The target was a histidine phosphotransferase from Chlorobiales.

Target sequence: MRIAQDMKKITVHVDAELQDIVPLFLENRRADVAKLTHAVQNGMLTEVYSIAHNLAGTGAGYGFEEISLIGRAMCDALKMNYLDALPPLISRLQTYLDAVEVVYRPSE

Starting nanobody, numbered sequentially along its chain: QVQLQESGGGLVQAGGSLRLSCAASGTTSGIAIMGWYRQAPGKEREFVATIIRRGAAIYADSVKGRFTISRDNAKNTVYLQMNSLKPEDTAVYYCAVLDRRNVNPFYWGQGTQVTVSS

Computed backbone of the complex, before any changes:
């Protein structure tokens, strides 16, 4: 997909010191979408909570605040037993991960 | 295997200051990110601040301008200077460390209680 054809991009600026770990971090988050989808479909709510808790706890620390917001929303939905909120939140995560573009800033 | 030891928590009046420390020991050569998270009663753990080895820092909006994160790479220690404390800052503060060899979960400390009275 060419970037000019999909004009919905979300730029995240990250220090170049992290350029060796951020791509792996994001790839693991894309794998989390598949795991969450499977877990919700199969009623594996403990696994959904574990993944959501990790999203909430790690995203912002890398500079991806949206990932943490989504994870927290999933945790809240589980606490309120509002399971119908989970599929839209998984979709929001997928959409964010598809839209994000990391720009590395030079160190110094 | 990283071991984390937090210190510096306590009781303080609103408007006061505290300085938290967290020393990492064990296999520390891969530590890329150090930081602080907090958990208030009945709430999820939330991001406070992180810092990379070169000193670039990220802060939660709720603490910008009041909290300063720093690290001493030689000691593998991260600090959080907390000024202008508010009752809303009351929480258990957890040290967090990311090893570049495992980017999924942070390593977490045991936490240190910070209580801000009005």
């Amino acid at each position: 997909m060419r970037i000019a054809q999909d004009m919905k991009k979300i730029t995240v600026h990250v220090d170049a010191e992290l350029q060796d770990i951020v791509p792996l971090f994001l790839e693991n988050r894309r794998a989390d979408v598949a795991k969450l989808t499977h877990a919700v479909q199969n009623g594996m709510l403990t696994e959904v909570y574990s993944i959501a808790h990790n999203l909430a706890g790690t995203g912002a620390g890398y500079g991806f605040e949206e990932i943490s917001l989504i994870g927290r929303a999933m945790c809240d939905a589980l606490k309120m037993n509002y399971l119908d909120a989970l599929p839209p939140l998984i979709s929001r995560l997928q959409t964010y991960l598809d839209a994000v573009e990391v720009v590395y800033r030079p160190s110094e | 295997q990283v071991q984390l030891q937090e210190s510096g928590g306590g009781l303080v009046q609103a408007g006061g200051s505290l300085r938290l420390s967290c020393a990492a020991s064990g296999t520390t050569s891969g530590i890329a990110i150090m930081g602080w998270y907090r958990q208030a009663p009945g709430k999820e753990r939330e991001f406070v601040a992180t810092i990379i080895r070169r000193g670039a820092a990220i802060y939660a909006d709720s603490v910008k301008g009041r909290f300063t994160i720093s690290r001493d790479n030689a000691k593998n220690t991260v600090y959080l200077q907390m000024n202008s404390l508010k009752p809303e800052d009351t929480a258990v503060y957890y040290c967090a460390v990311l090893d570049r060899r495992n980017v999924n979960p942070f390593y977490w400390g045991q936490g240190t209680q910070v209580t801000v009275s009005s």

All structures and effects on binding described here were computed, and none was tested in the laboratory.

The first variant, Arg54Ile + Ile58Leu in the nanobody's CDR2 loop, was far inferior to the starting design by the score. Arg54 had formed a salt bridge with target Glu17 and rested against Ser107, while Ile58 had only grazed the target. The variant could not be placed reliably, so its contacts were unknown, though a hydrophobic side chain at position 54 may have been a poor neighbor for the acidic Glu17.

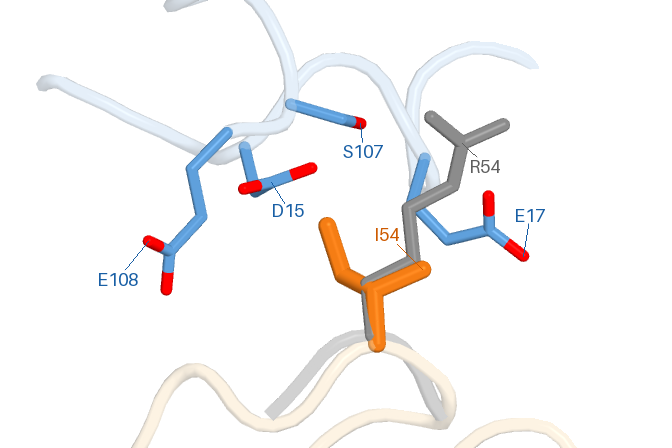
Arg54Ile near target Asp15, Glu17 and Ser107, with the old side chain in gray, the new one in orange and target residues in blue. These views use one predicted model apiece and draw its polar contacts as dashes; only those that persist from model to model count as bonds in the text.

Ile33Leu + Ile52Thr scored about level with the start and was not kept. In CDR1, Leu33 still packed against target Leu18 but lost Tyr62. In CDR2, Thr52 stayed against target Asp15 and Leu18 and exchanged packing on Glu17 for a hydrogen bond. The binder's Phe106 picked up Tyr62 and its Arg53 gained a salt bridge to Glu17, so gains and losses may have canceled.

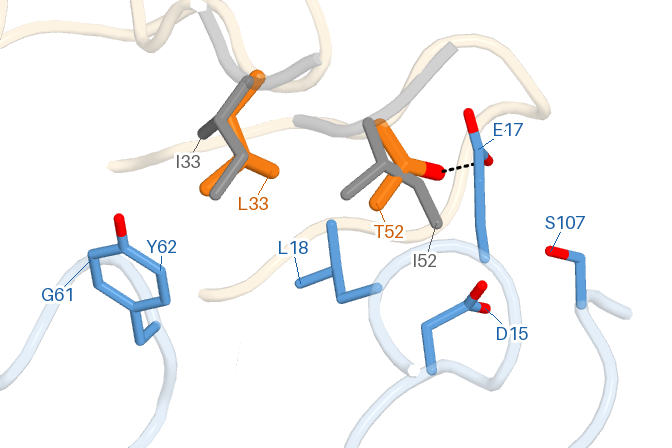
Ile33Leu + Ile52Thr with target Asp15, Glu17, Leu18 and Tyr62.

With Ala56Asn + Leu98Lys, the design became far inferior by the score. Ala56 had scarcely reached target Asp15, whereas Leu98 in CDR3 had packed against target Tyr62. Putting a charge into that hydrophobic contact was a plausible cause, but no dependable model of the complex emerged, and the two mutations could not be separated.

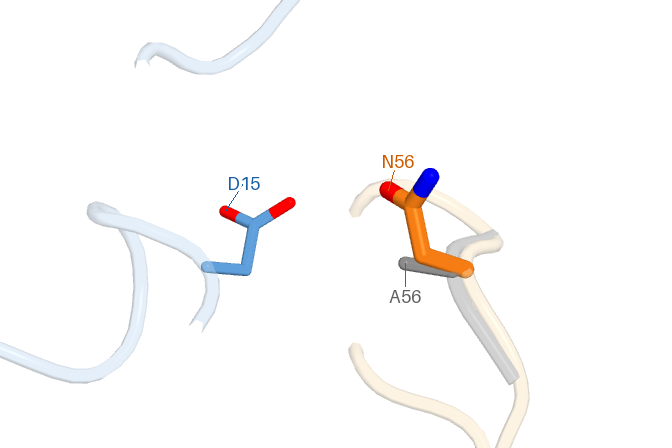
Ala56Asn beside target Asp15, with the variant laid onto the earlier design's pose.

Ile52Ser + Arg100His also proved far inferior by the score. Ile52 had covered target Asp15, Glu17 and Leu18, and Arg100 in CDR3 had paired with target Asp20. Serine may have been too small to maintain the packing, and histidine was unlikely to reproduce the salt bridge. With the binding pose uncertain, neither explanation could be checked.

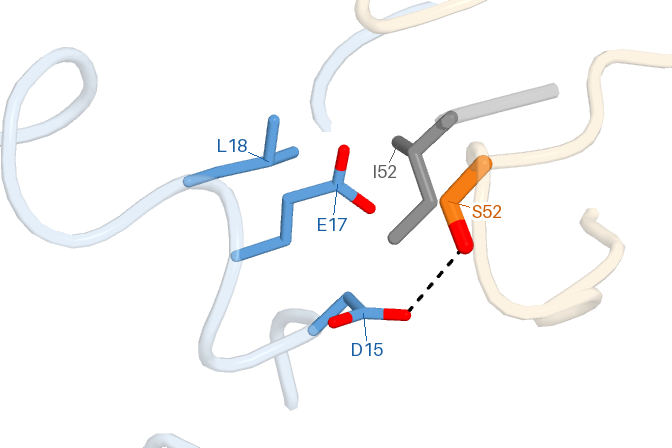
Ile52Ser among target Asp15, Glu17 and Leu18.

Next came Leu98Phe + Phe106Arg in CDR3, which was inferior to the start by the score. Phe98 met target Tyr62 as leucine had, but Arg106 found no lasting partner where phenylalanine had packed against target Thr58. Losing that ring may have hurt, as may the extra bulk at position 98. New contacts from binder Val103 to Phe25 and Pro105 to Thr58 did not make up the difference.

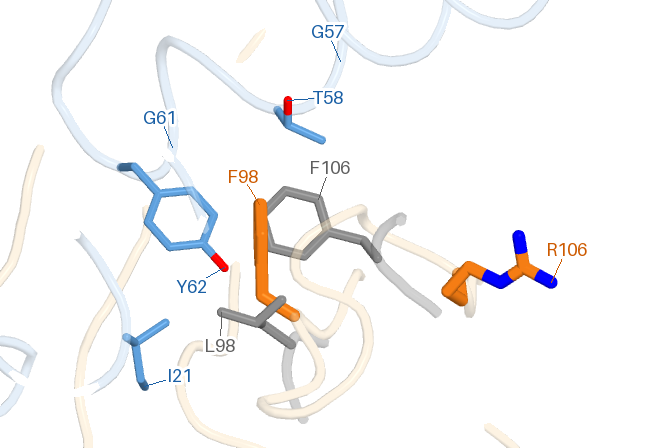
Leu98Phe + Phe106Arg near target Thr58, Gly61 and Tyr62.

Arg54Ser + Leu98Pro was far inferior by the score, leaving the starting nanobody as the working design. Ser54 replaced the salt bridge to target Glu17 with a hydrogen bond and lost Ser107, while Pro98 hardly reached target Tyr62. Elsewhere, binder Ile33 lost Leu18 and Asn104 lost its hydrogen bond to Arg29. These scattered losses suggested that proline, which constrains the backbone, had disturbed the loops.

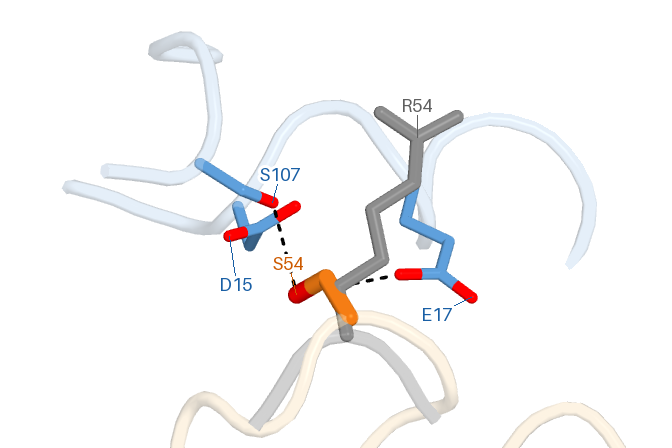
Arg54Ser with target Asp15, Glu17 and Ser107.

The CDR3 pair Arg100Tyr + Pro105Tyr was superior by the score and became the working design. The tyrosines' own contacts did not explain this: Tyr100 gave up the salt bridge to target Asp20 and only brushed Ile21, while Tyr105, like the proline, barely met target Asn54. However, the backbone of binder Asn104 gained a hydrogen bond to Asn54, and Phe106 gained packing on target Gly61. Removing the proline may have let its neighbors settle closer.

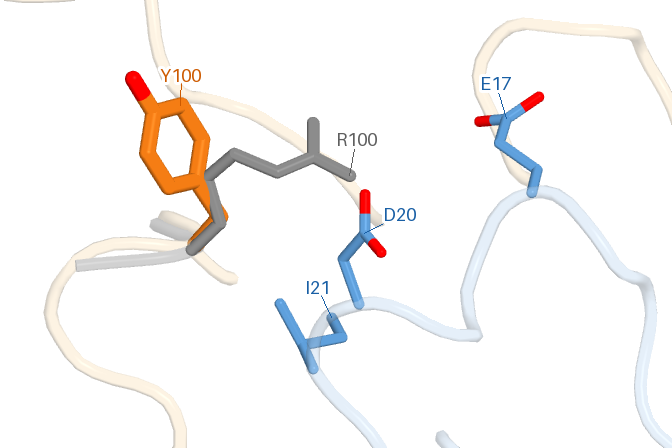
Arg100Tyr near target Glu17, Asp20 and Ile21.

Adding Asn104Asp + Tyr105Gln gave a variant superior to that design by the score, and both mutations were carried forward. Asp104 preserved the contacts with target Asn28 and Asn54 while turning a hydrogen bond with Arg29 into a salt bridge. Gln105 only skimmed the surface. Placing a negative charge opposite arginine, with almost no change in shape, seemed the likelier source of the gain, although it was not tested alone.

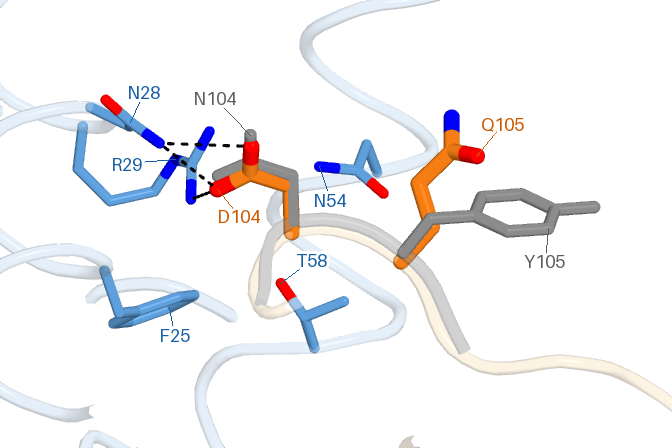
Asn104Asp + Tyr105Gln with target Asn28, Arg29, Asn54 and Thr58.

Ile52Val + Tyr100Arg was superior again by the score and took over as the working design. The smaller Val52 kept isoleucine's packing against target Asp15, Glu17 and Leu18, and nearby Ala56 now rested on Asp15. The restored Arg100 recovered its salt bridge to target Asp20, lay against Asp20 and Ile21, and hydrogen bonded to the backbone of Glu17. A long, positive side chain appeared to suit this acidic patch, hinting that the earlier gain had come despite its removal.

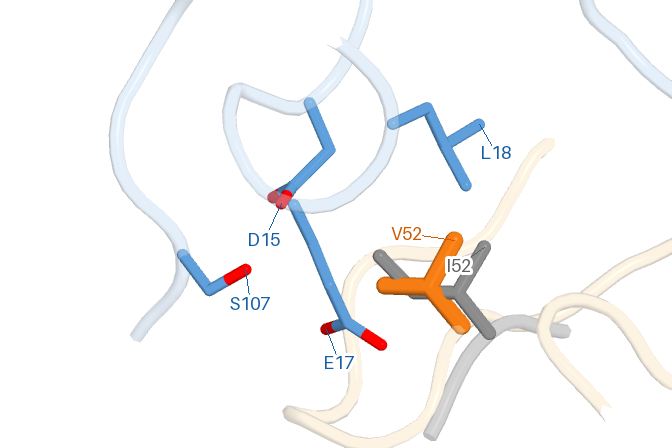
Ile52Val among target Asp15, Glu17 and Leu18.

By the score, Leu98Val + Phe106Trp was inferior to the working design. Val98 still touched target Tyr62, and Trp106 added Tyr62 to the existing contacts with Thr58 and Gly61. But binder Arg100 lost Ile21, and Asp104 lost its backbone hydrogen bond to Asn54. Resizing these two side chains may have nudged the intervening stretch of CDR3 out of position.

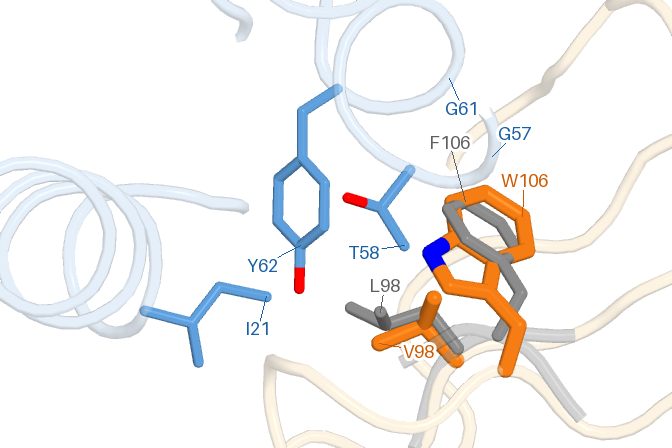
Leu98Val + Phe106Trp near target Ile21, Thr58, Gly61 and Tyr62.

Ile58Trp + Val103Leu likewise came out inferior by the score. Where isoleucine had made only glancing contact, Trp58 packed along target Gly61, Tyr62 and Gly63 and hydrogen bonded to the backbone of Ala60. In CDR3, Leu103 retained valine's packing on target Ile21 and Leu24 and its backbone bond to Tyr62. The contacts offered no clear reason for the decline, a reminder that touching more of the target need not help.

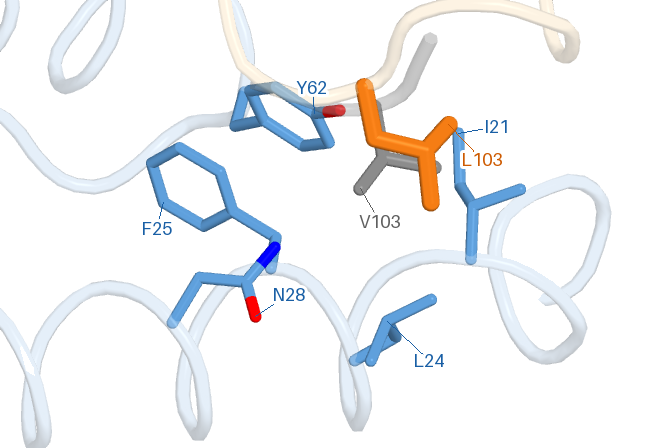
Val103Leu with target Ile21, Leu24, Phe25 and Tyr62.

Val52Thr + Arg54Ser left the score essentially unchanged, and the working design stayed as it was. Thr52 lost packing on target Glu17 but gained a hydrogen bond to Asp15. Ser54 lost target Ser107, kept the backbone bond to Glu17, and added hydrogen bonds to Asp15 and Glu17. Arg54 had no salt bridge in the working design, which may explain why a small polar residue could stand in.

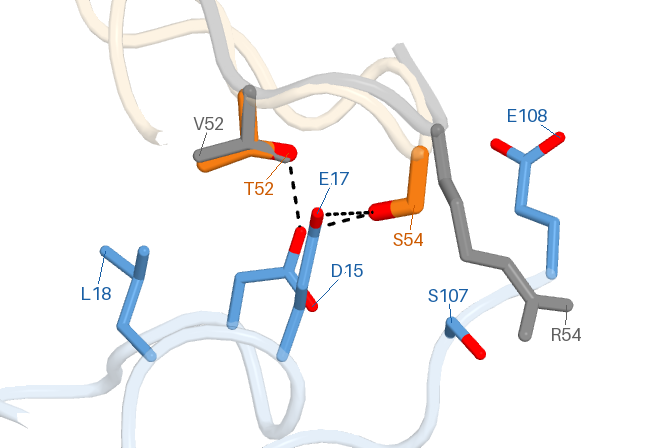
Val52Thr + Arg54Ser near target Asp15, Glu17, Leu18 and Ser107.

The variant carrying Asp104Trp + Gln105Tyr was far inferior by the score. Trp104 still packed on target Asn28 and kept the backbone bond to Asn54, but lost both the hydrogen bond to Asn28 and the salt bridge to Arg29. Tyr105 now leaned on Asn54, while binder Val52 lost Asp15. Since an earlier working design had accommodated Tyr105, the missing aspartate was the more probable cause.

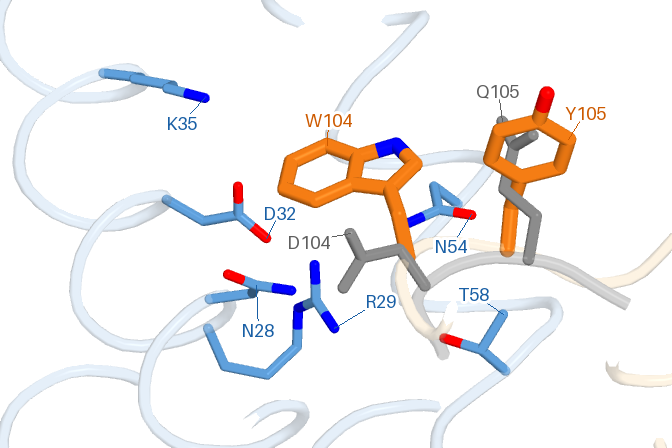
Asp104Trp + Gln105Tyr with target Asn28, Arg29 and Asn54.

Val52Thr + Ala56Ser was comparable to the working design by the score and was not adopted. Thr52 again traded packing on target Glu17 for a hydrogen bond to Asp15, and Ser56 sat against Asp15 as alanine had. Threonine shares valine's branched shape, suggesting that shape mattered more than polarity at position 52.

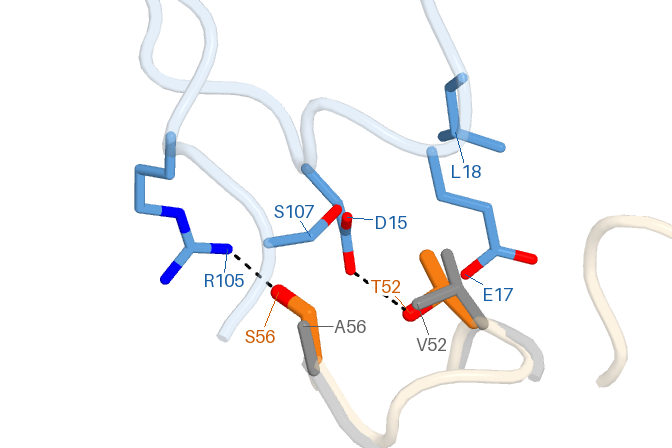
Val52Thr + Ala56Ser beside target Asp15, Glu17 and Leu18.

In CDR1, Ala32Leu + Ile33Gln produced a design far inferior by the score. Ala32 had made little contact, while Ile33 had packed against target Leu18 and Tyr62. Now the nanobody shifted, with Leu32 on target Gly61 and Tyr62 and Gln33 hydrogen bonding to the backbones of Gly57 and Gly61. The binder's framework Tyr37 lost its bonds to those same glycines. Glutamine may have displaced it, and new framework contacts with target Tyr49 and His53 did not compensate.

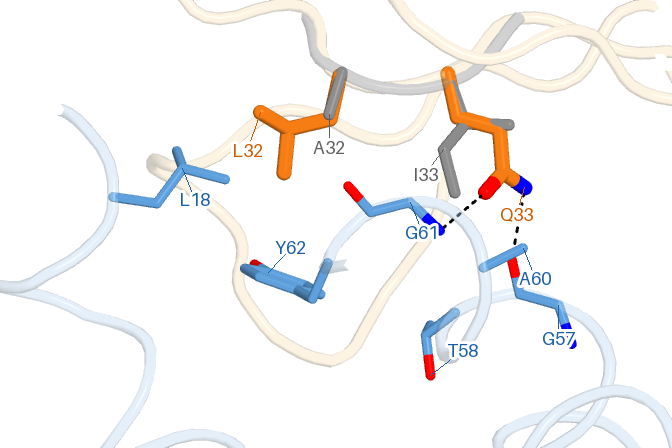
Ala32Leu + Ile33Gln near target Leu18, Gly57, Gly61 and Tyr62, with the old binder laid onto the new pose.

Ala56Ser + Leu98Phe was far inferior to the working design by the score. Ser56 added a hydrogen bond to target Asp15. Phe98 kept target Tyr62 and extended to Thr58, which binder Phe106 no longer packed against. Because Ser56 had been tolerated before and both variants containing Phe98 had declined, crowding by the larger ring was a reasonable inference.

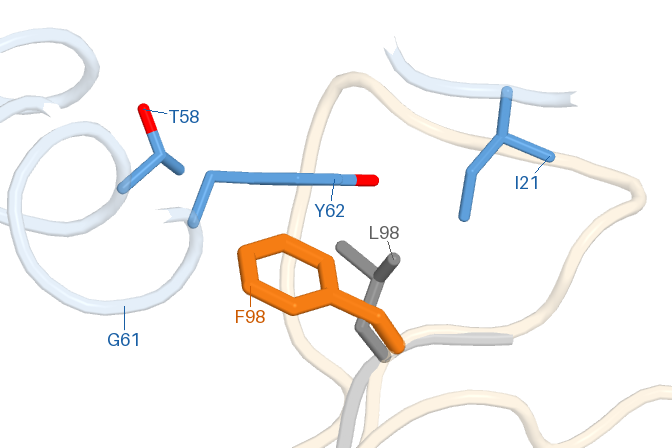
Leu98Phe with target Ile21, Thr58, Gly61 and Tyr62.

The best design overall carried Ile52Val + Asn104Asp + Pro105Gln, with position 100 back at its original arginine. It was far superior to the start by the score, and its interface was predicted with confidence.

Final sequence: QVQLQESGGGLVQAGGSLRLSCAASGTTSGIAIMGWYRQAPGKEREFVATIVRRGAAIYADSVKGRFTISRDNAKNTVYLQMNSLKPEDTAVYYCAVLDRRNVDQFYWGQGTQVTVSS

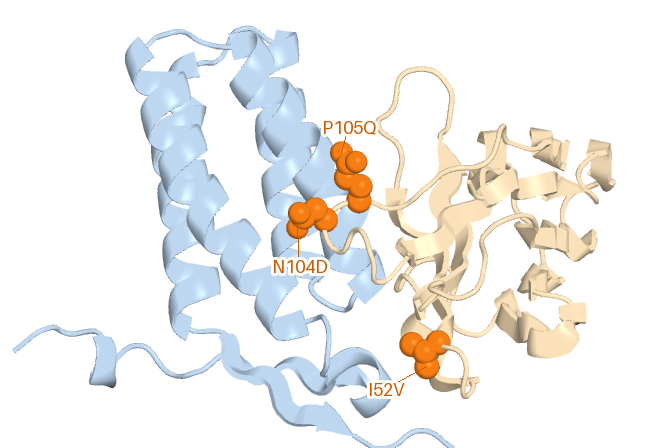
The final complex, with the target in pale blue, the binder in pale orange and the side chains that differ from the start as orange spheres.

The predictions favored a binder that covered the target's Thr58, Gly61 and Tyr62 with closely fitted hydrophobic side chains. Binder Ile33 and Leu98 met Tyr62, Phe106 lay on Thr58 and Gly61, and Val103 covered neighboring Ile21 and Leu24. The framework contributed too, although it was never mutated: Tyr37 and Thr50 hydrogen bonded to the target's glycine backbones, Phe47 packed on Ala60 and Gly61, and Glu44 paired with Lys79.

Around that center, the models preferred complementary charges, with aspartate at binder position 104 facing Arg29 and arginine at 100 facing Asp20. They also favored a compact, branched residue at 52, a polar or positive one at 54, and glutamine in place of the original proline at 105. Since mutations always came in pairs, these individual preferences remained inferences.

The predictions argued most consistently against replacing binder Leu98, as every variant that did so was inferior by the score. They also discouraged combinations that made position 33 polar, put a hydrophobic residue at 54 or 104, replaced Phe106, or added bulk at 58 and 103. What they favored for this target was a preserved hydrophobic fit, refined by small changes in shape and matching charges along its rim.